The binder covered a largely hydrophobic surface of a THAP4-like heme-binding beta-barrel domain-containing protein from Comamonadaceae. Aromatic and aliphatic side chains from several strands and helices lined this surface, and an acidic loop bordered it. The binder was a 116-residue nanobody. None of its variants was made or assayed, and all structures and binding effects were computed.

Target sequence: MDADQLAVAVPGLKRVARPARLAGGLAGLWRGDAVDVAGQHFEPTFFVAGGQLRRVEYAAVTTAADDHGTAAFAALLDWGRRAWGRERLVRDVGSLQASEIASWTVADDLDVYLQRAQTPREASVRLVYKLRQLKDGSEL

Starting nanobody: QLQLVESGGGLVQAGGSMRLSCAASGSVNFIASGWHRQAPGKQRELVAAIARSSTNYDDSVKGRFTISRDNTKNTVYLQMNSLKVEDTAVYYCARRGISRLPNPYWGQGTQVTVSS

Co-folded model of the target and the binder:
């Protein structure tokens, strides 16, 4: 899906002034309207590489400071289990940082990740849709 | 407003076959679609999913069910073969437009009953 197709498919898409950049040439060029999922309010960013949509990140607008998003992660995990079944869960707990990632393979070219990350200063909860490269070598 | 219309359900004998269809009444580009089912007293569960060209199946239906898509008709299908009594459920189509990936459009549900 290129930028022209994306603009047709997503009404109200706005250009991001200072796009986030990720590995693999990904640029978060577009912002969509907020959506609610499992009691959490998310703001989507659409990431492109080589003119093609590769990733959509739903960032929670507010992450509770008192539990660092743990309750939100639990609610979203339950929601994800109902949507896609059993997750693969990875936790990494350090002295100053913690993260949890639940993942589902929806299809060979579509993965979903639920991420909670915590530092001493902040926490975040994200839901990520990754459009993977197809088995025949096509780019995502 | 976009509507998903499911059809093809009904009563079928064990070992039989049935094909479900899910047609969209609007011009939405779906990047992923799937079929879920809910048996009496159970939670809704994913049965099959299809994205651009790839598919995924619950282990209980692999080799028996095939999900497919016809983009010219904006329709997704579930071919169910070698049906078993435990396949009895209400089957729901879920289709995901890029503008609301976490919140799919849902069909109304169609009953599939497999008799022994």
């Amino acid at each position: 899906m290129d930028a022209d197709q994306l603009a047709v498919a997503v009404p109200g898409l706005k250009r991001v002034a200072r796009p986030a950049r990720l590995a693999g040439g990904l640029a978060g060029l577009w912002r969509g309207d907020a959506v609610d999922v499992a009691g959490q309010h998310f703001e989507p960013t659409f990431f492109v590489a080589g003119g093609q949509l590769r990733r959509v990140e739903y960032a929670a607008v507010t992450t509770a400071a008192d539990d660092h998003g743990t309750a939100a992660f639990a609610a979203l995990l339950d929601w994800g289990r109902r949507a896609w079944g059993r997750e693969r869960l990875v936790r990494d707990v350090g002295s100053l940082q913690a993260s949890e990632i639940a993942s589902w393979t929806v299809a060979d070219d579509l993965d979903v990740y639920l991420q909670r990350a915590q530092t001493p200063r902040e926490a975040s909860v994200r839901l990520v849709y990754k459009l993977r490269q197809l088995k025949d070598g096509s780019e995502l | 407003q976009l509507q998903l219309v499911e059809s093809g359900g009904g009563l079928v004998q064990a070992g039989g076959s049935m094909r479900l269809s899910c047609a969209a009444s609007g011009s939405v580009n779906f990047i992923a679609s799937g079929w879920h089912r809910q048996a009496p007293g159970k939670q809704r569960e994913l049965v099959a999913a299809i994205a651009r060209s790839s598919t995924n199946y619950d282990d209980s239906v692999k080799g028996r069910f095939t999900i497919s898509r016809d983009n010219t008709k904006n329709t997704v299908y579930l071919q169910m073969n070698s049906l078993k009594v435990e396949d009895t459920a209400v089957y729901y189509c879920a289709r995901r437009g890029i503008s609301r990936l976490p919140n799919p459009y849902w069909g109304q549900g169609t009953q599939v009953t497999v008799s022994s």

Numbering ran sequentially along each chain, without an antibody scheme. Each mutant was built on and compared with the current lead, initially the starting nanobody. All replacements were in the binder.

## Mutant 1: Ile98Phe

Ile98, in CDR3, rested against the target's Met1, Leu6, Ala9 and Leu53. The Ile98Phe mutant's predicted affinity was lower than that of the current lead. It could not be placed reliably on the target, so its contacts were unknown. A rigid ring may have fitted this aliphatic patch less well than isoleucine.

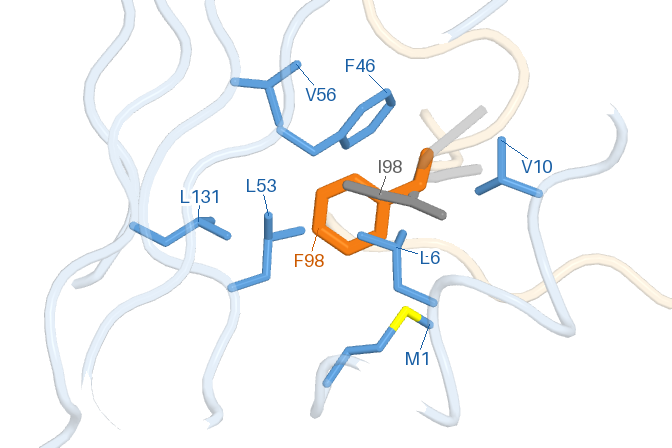
Ile98Phe, with the old side chain in gray, the new one in orange and target residues including Met1, Leu6 and Leu53 in blue. Throughout, dashed lines are the polar contacts of just the one model drawn; the description keeps to bonds found in a majority of the models.

## Mutant 2: Arg96Gly

Arg96 of CDR3 lay against the target's Trp84. Introduced into this binder, Arg96Gly was a large setback for predicted binding. No dependable pose emerged. Glycine probably removed the packing against the indole ring, and may also have loosened the base of CDR3.

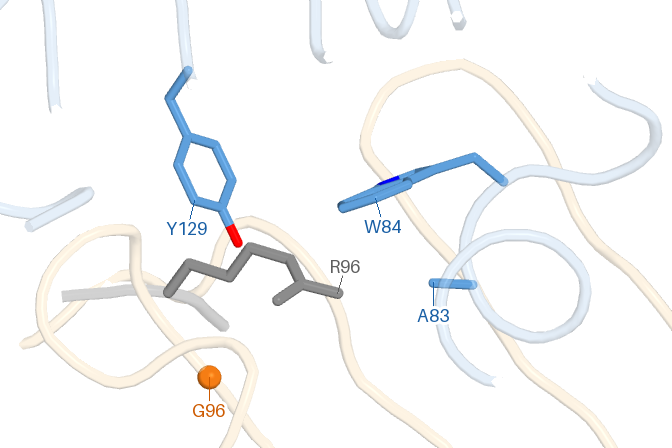
Arg96Gly beside the target's Ala83, Trp84 and Tyr129.

## Mutant 3: Ile31Asp

Ile31, in CDR1, only grazed the target's Leu131. Introducing Ile31Asp brought a steep decline in modelled binding, and the binder's position became uncertain. So light a contact did not explain the size of the loss, although a carboxylate would be costly to strip of water near a hydrophobic surface.

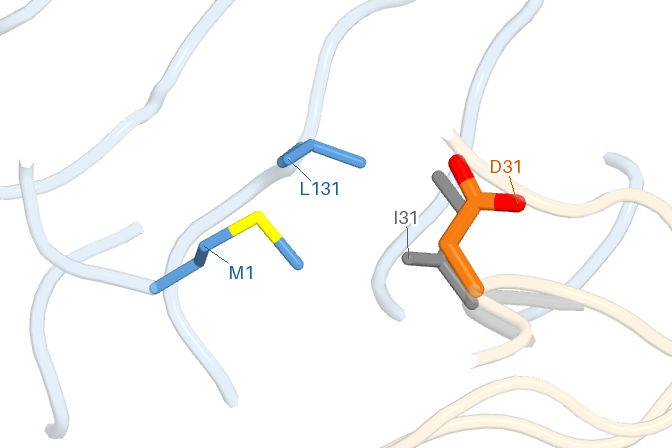
Ile31Asp laid onto the earlier design's pose, with the target's Met1 and Leu131.

## Mutant 4: Ser99Asp

Ser99 of CDR3 touched the target's Val10. Ser99Asp raised the predicted affinity, and this mutant became the current lead.

Asp99 itself merely brushed the target's Ala9. Elsewhere, binder Asn29 reached target Met1, and binder Arg96 packed against and hydrogen-bonded to target Tyr129, while the binder's Ile98 and Leu101 gave up some packing. The benefit may have come from a resettling of the loop, with the carboxylate left mostly in water.

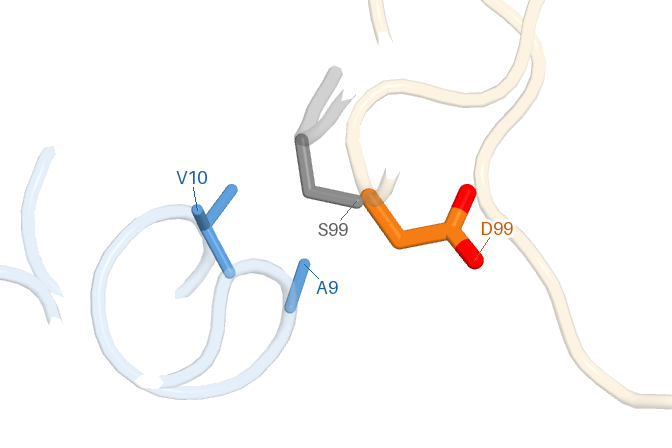
Ser99Asp near the target's Ala9 and Val10.

## Mutant 5: Asn103Met

Asn103, in CDR3, hydrogen-bonded to the backbone of the target's Asp36. With Asn103Met, the nanobody was predicted to bind about as well as before, and the replacement was not kept. The pose differed, with Met103 against the target's Ala107, Asp109, Leu110 and Leu131. The tie therefore said little about whether methionine suited the original site.

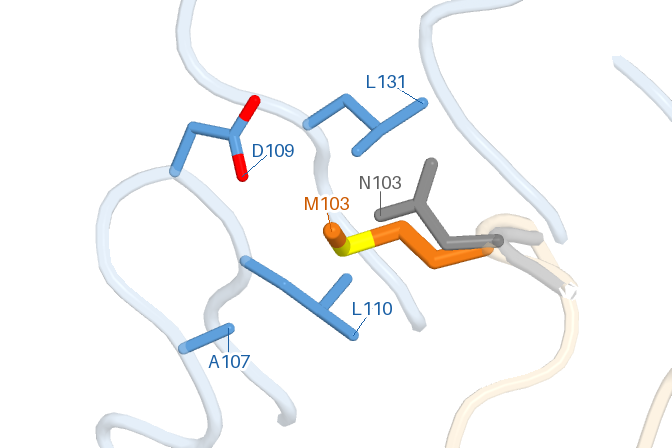
Asn103Met with the old binder laid onto the new pose, beside the target's Ala107, Asp109, Leu110 and Leu131.

## Mutant 6: Arg96Trp

In the current lead, Arg96 contacted the target's Trp84 and Tyr129 and hydrogen-bonded to the latter. The Arg96Trp mutant's computed affinity was higher, and it took over as lead.

Trp96 lost the hydrogen bond but stayed against both rings. Binder Ile98 regained target Leu53, and binder Pro102 added target Val35. Taken with the glycine result, this suggested that position 96 needed a broad packing surface more than a charge.

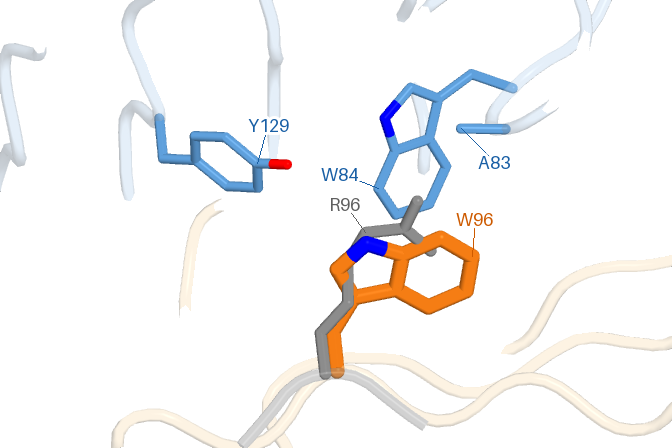
Arg96Trp with the target's Ala83, Trp84 and Tyr129.

## Mutant 7: Pro102Leu

Pro102 of CDR3 sat among the target's Val35, Val37, Tyr58, Leu127 and Tyr129, its backbone hydrogen-bonded to Tyr129. In this binder, Pro102Leu was a setback for predicted binding.

Leucine reached the target's Phe42 and Trp79 but lost Val35 and the bond to Tyr129. Hydrogen bonds from binder Leu101 to target Tyr58 and from binder Asn103 to target Asp36 also disappeared. Proline's ring probably held the loop in a shape that supported these bonds.

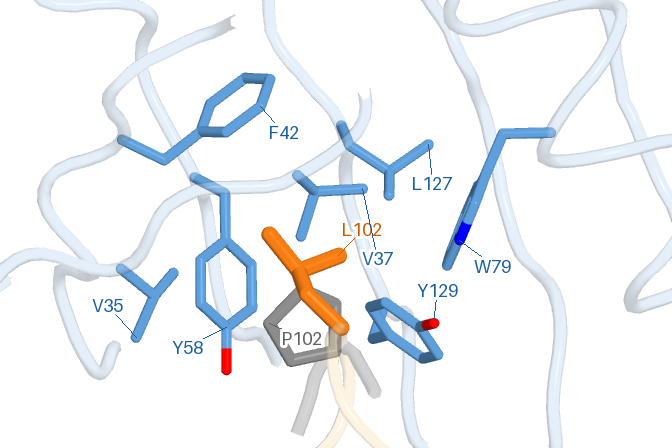
Pro102Leu among the target's Val35, Val37, Phe42, Tyr58, Trp79, Leu127 and Tyr129.

## Mutant 8: Asp99Leu

Asp99 made only glancing contact with the target's Ala9, Val10 and Pro11. Introducing Asp99Leu gave a sharp decline in computed binding.

Leu99 settled against target Val10. The binder's Leu101 and Pro102 exchanged some partners, and its Asn29 left target Met1. Serine and leucine had both packed against Val10 and both fared worse than aspartate, suggesting that an acidic side chain was worth more here than that contact.

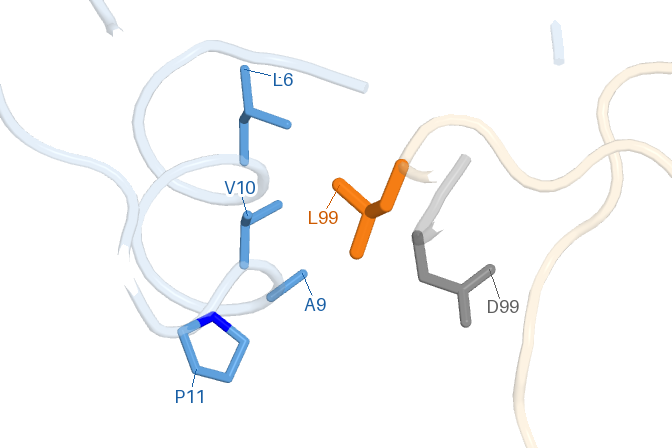
Asp99Leu near the target's Leu6, Ala9, Val10 and Pro11.

## Mutant 9: Ala32Ile

Ala32, in CDR1, touched the target's Trp84. Ala32Ile lowered the binder's predicted affinity.

Isoleucine kept Trp84 and added the target's Val106 and Leu110. However, binder Ile31 lost its contact with Leu110, and binder Pro102 lost target Val35 and its hydrogen bond to target Tyr129. The extra bulk seemed to win contacts at the expense of other binder residues.

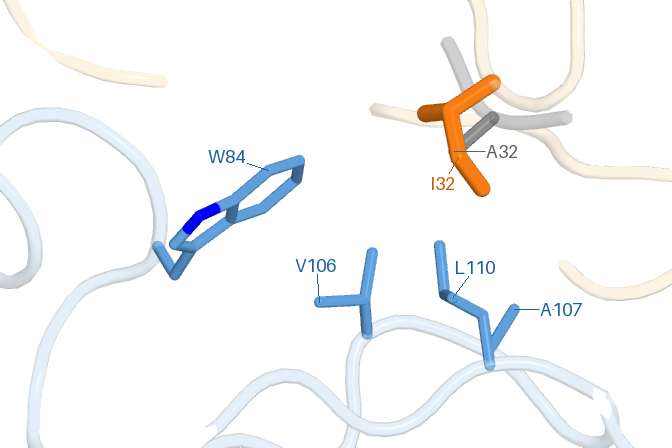
Ala32Ile beside the target's Trp84, Val106 and Leu110.

## Mutant 10: Pro102Glu

Pro102 still occupied the hydrophobic cluster around the target's Tyr58, Leu127 and Tyr129. As for Pro102Glu, the nanobody ended up with far worse modelled binding.

Glu102 hydrogen-bonded to target Tyr58 and, through its backbone, to target Trp79, but no longer touched Leu127 or Tyr129. Binder Asn103 again lost its bond to target Asp36. Partly burying a charge probably compounded the loss of the proline ring.

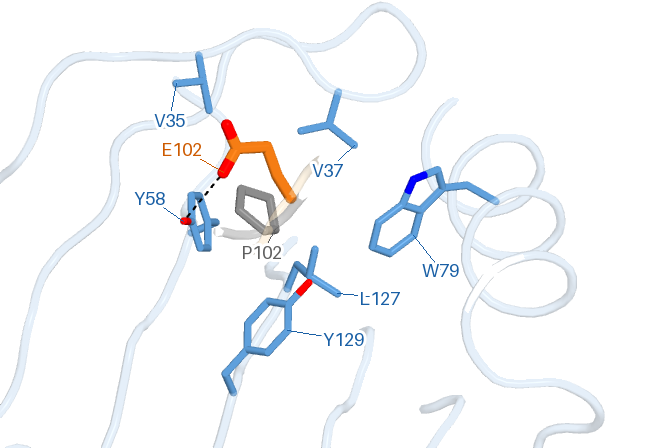
Pro102Glu among target residues including Tyr58, Trp79, Leu127 and Tyr129.

## Mutant 11: Ala49Val

Ala49, in CDR2, scarcely reached the target's Val106. The Ala49Val mutant's predicted affinity was far higher than that of the current lead, which it replaced.

Val49 packed against Val106, its added methyl groups plausibly filling a gap. The binder's Ile50 and Arg52 also gained contacts with the target's Leu140 and Glu139, respectively. These gains apparently outweighed binder Arg52 approaching the like-charged target Arg54, and binder Ile31 leaving target Leu110.

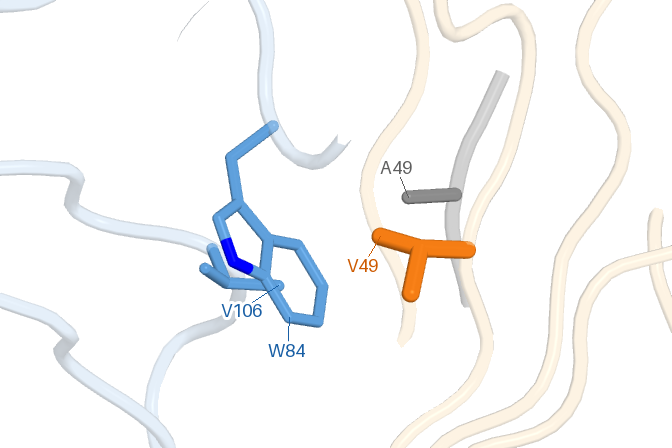
Ala49Val with the target's Trp84 and Val106.

## Mutant 12: Ala32Ser

In the new lead, Ala32 just brushed the target's Leu110. Introduced here, Ala32Ser was a setback for computed binding.

Serine grazed the target's Val106 and Leu110, and the contacts offered no clear explanation. A hydroxyl may have been poorly accommodated in nonpolar surroundings. Alanine had now outranked both a bulkier and a more polar residue.

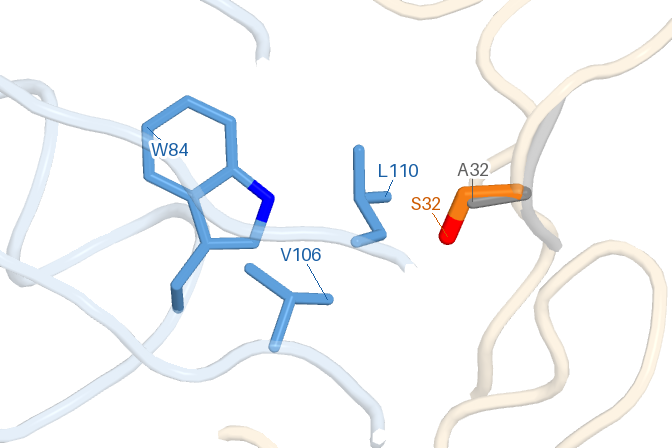
Ala32Ser near the target's Trp84, Val106 and Leu110.

## Mutant 13: Ser54Tyr

Ser54 of CDR2 nestled against the target's acidic loop, hydrogen-bonding to the backbones of Asp108 and Asp109 and to the Asp109 side chain. Introducing Ser54Tyr produced a large decline in predicted binding.

Tyrosine lay against the target's Ala107 and Asp108 with none of those bonds, and the binder's Ile50 and Arg52 let go of target Leu140. The ring probably carried its hydroxyl too far out to stand in for serine's.

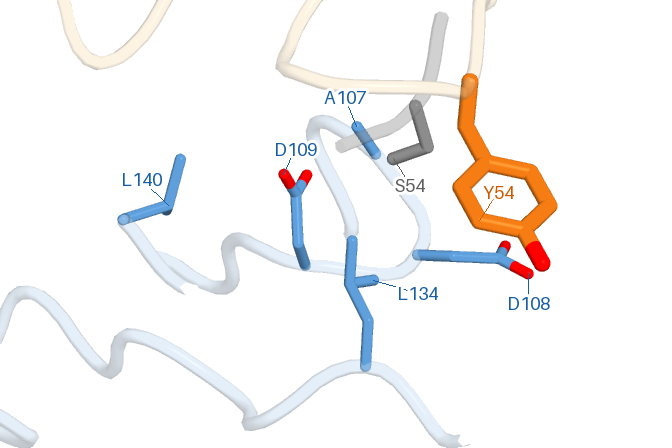
Ser54Tyr beside the target's Ala107, Asp108, Asp109 and Leu140.

## Mutant 14: Ile50Val

Ile50, in CDR2, rested on the target's C-terminal Leu140. Ile50Val left the computed affinity about unchanged, and the current lead stayed. Valine made no consistent target contact, which suggested that this side-chain packing contributed little by itself.

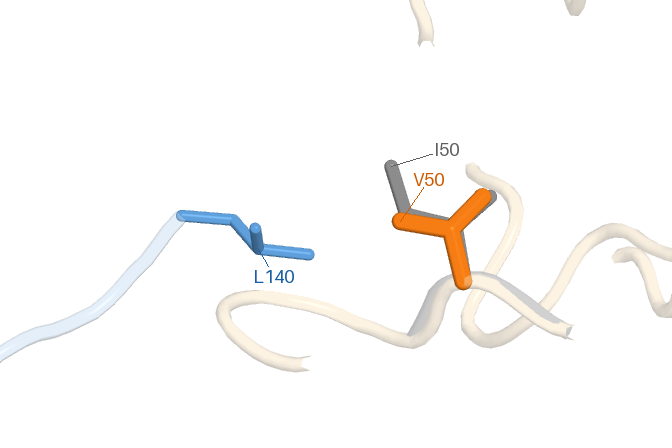
Ile50Val with the target's Leu140.

## Mutant 15: Trp96Val

Trp96 lay against the target's Trp84 in the current lead. With Trp96Val, the nanobody was predicted to bind worse.

Valine still touched Trp84, and binder Ile31 gained target Leu131, so no lost partner accounted for the drop. The smaller side chain presumably covered less of the indole, in keeping with the earlier mutants at this position.

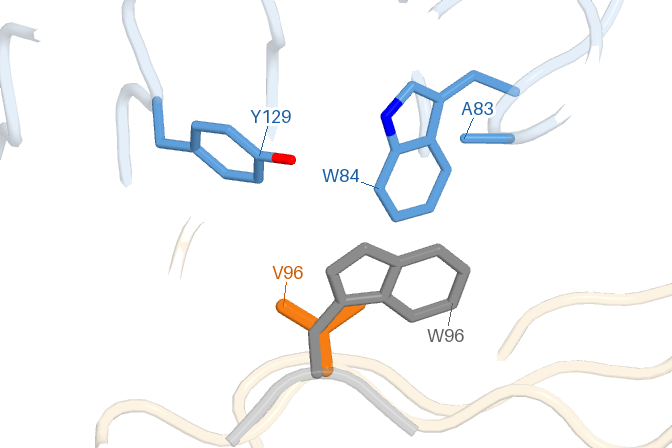
Trp96Val beside the target's Ala83, Trp84 and Tyr129.

## Mutant 16: Ser54Asn

Ser54 still held its hydrogen bonds to the target's Asp108 and Asp109. Compared with the current lead, the Ser54Asn mutant had lower modelled affinity.

Asparagine hydrogen-bonded only to Asp108. Binder Arg52 switched its salt bridge from target Glu139 to Asp109, and contacts with target Leu140 were lost. Retaining some hydrogen bonding may explain why asparagine cost less than tyrosine, though neither reproduced serine's fit.

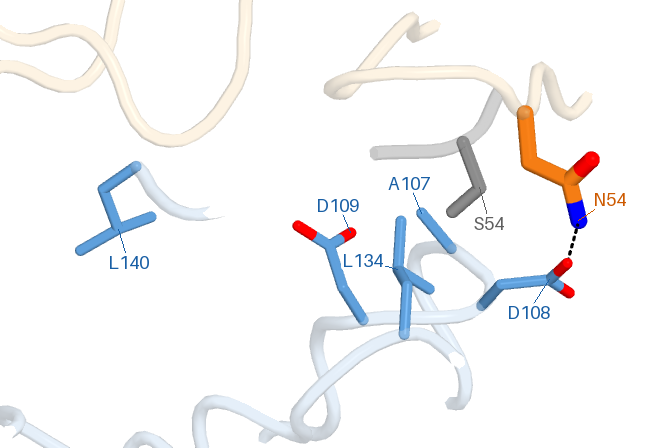
Ser54Asn near the target's Asp108, Asp109 and Leu140.

## Mutant 17: Ile98Gln

Ile98 now contacted the target's Met1, Leu6 and Val10. In this binder, Ile98Gln was a setback for predicted binding.

Glutamine kept only Met1. Binder Ile31 gained some packing, but CDR2 lost contacts with the target's Glu139 and Leu140. Together with the phenylalanine result, this suggested that the patch preferred an aliphatic side chain to a polar or aromatic one.

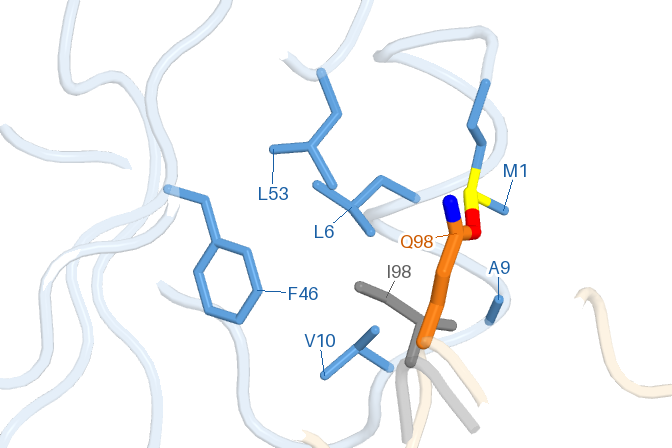
Ile98Gln among target residues including Met1, Leu6 and Val10.

## The highest-ranked design

Mutant 11, carrying Ala49Val, Arg96Trp and Ser99Asp, ranked best overall. Its predicted binding was far better than that of the starting nanobody, and its interface was modelled with confidence.

Final sequence: QLQLVESGGGLVQAGGSMRLSCAASGSVNFIASGWHRQAPGKQRELVAVIARSSTNYDDSVKGRFTISRDNTKNTVYLQMNSLKVEDTAVYYCARWGIDRLPNPYWGQGTQVTVSS

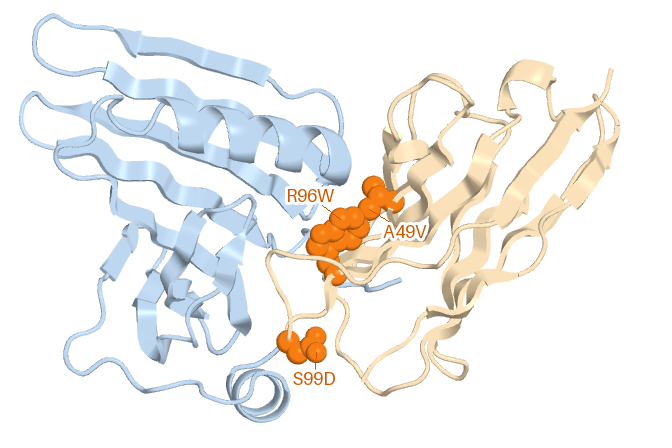
The final complex, with the target in pale blue, the binder in pale orange and the Val49, Trp96 and Asp99 side chains as orange spheres.

## What this target wanted from a binder

The predictions favored a largely hydrophobic CDR3. They preferred a broad aromatic side chain at position 96 against target Trp84, isoleucine at 98 on the target's N-terminal patch, and proline at 102 among the strand residues around target Tyr58 and Tyr129. Position 99 did best as aspartate, despite hardly touching the target.

In CDR2, they favored valine at 49 against target Val106, and a small serine at 54 to hydrogen-bond with target Asp108 and Asp109. Position 50 accepted isoleucine or valine. In CDR1, they favored keeping nonpolar Ile31 and compact Ala32.

The predictions disfavored acidic side chains at 31 or 102, small ones at 96, leucine at 99 or 102, and extra bulk at 32 or 54. Several mutants that added contacts lost predicted affinity, so new packing had to be weighed against the hydrogen bonds and neighboring contacts it displaced.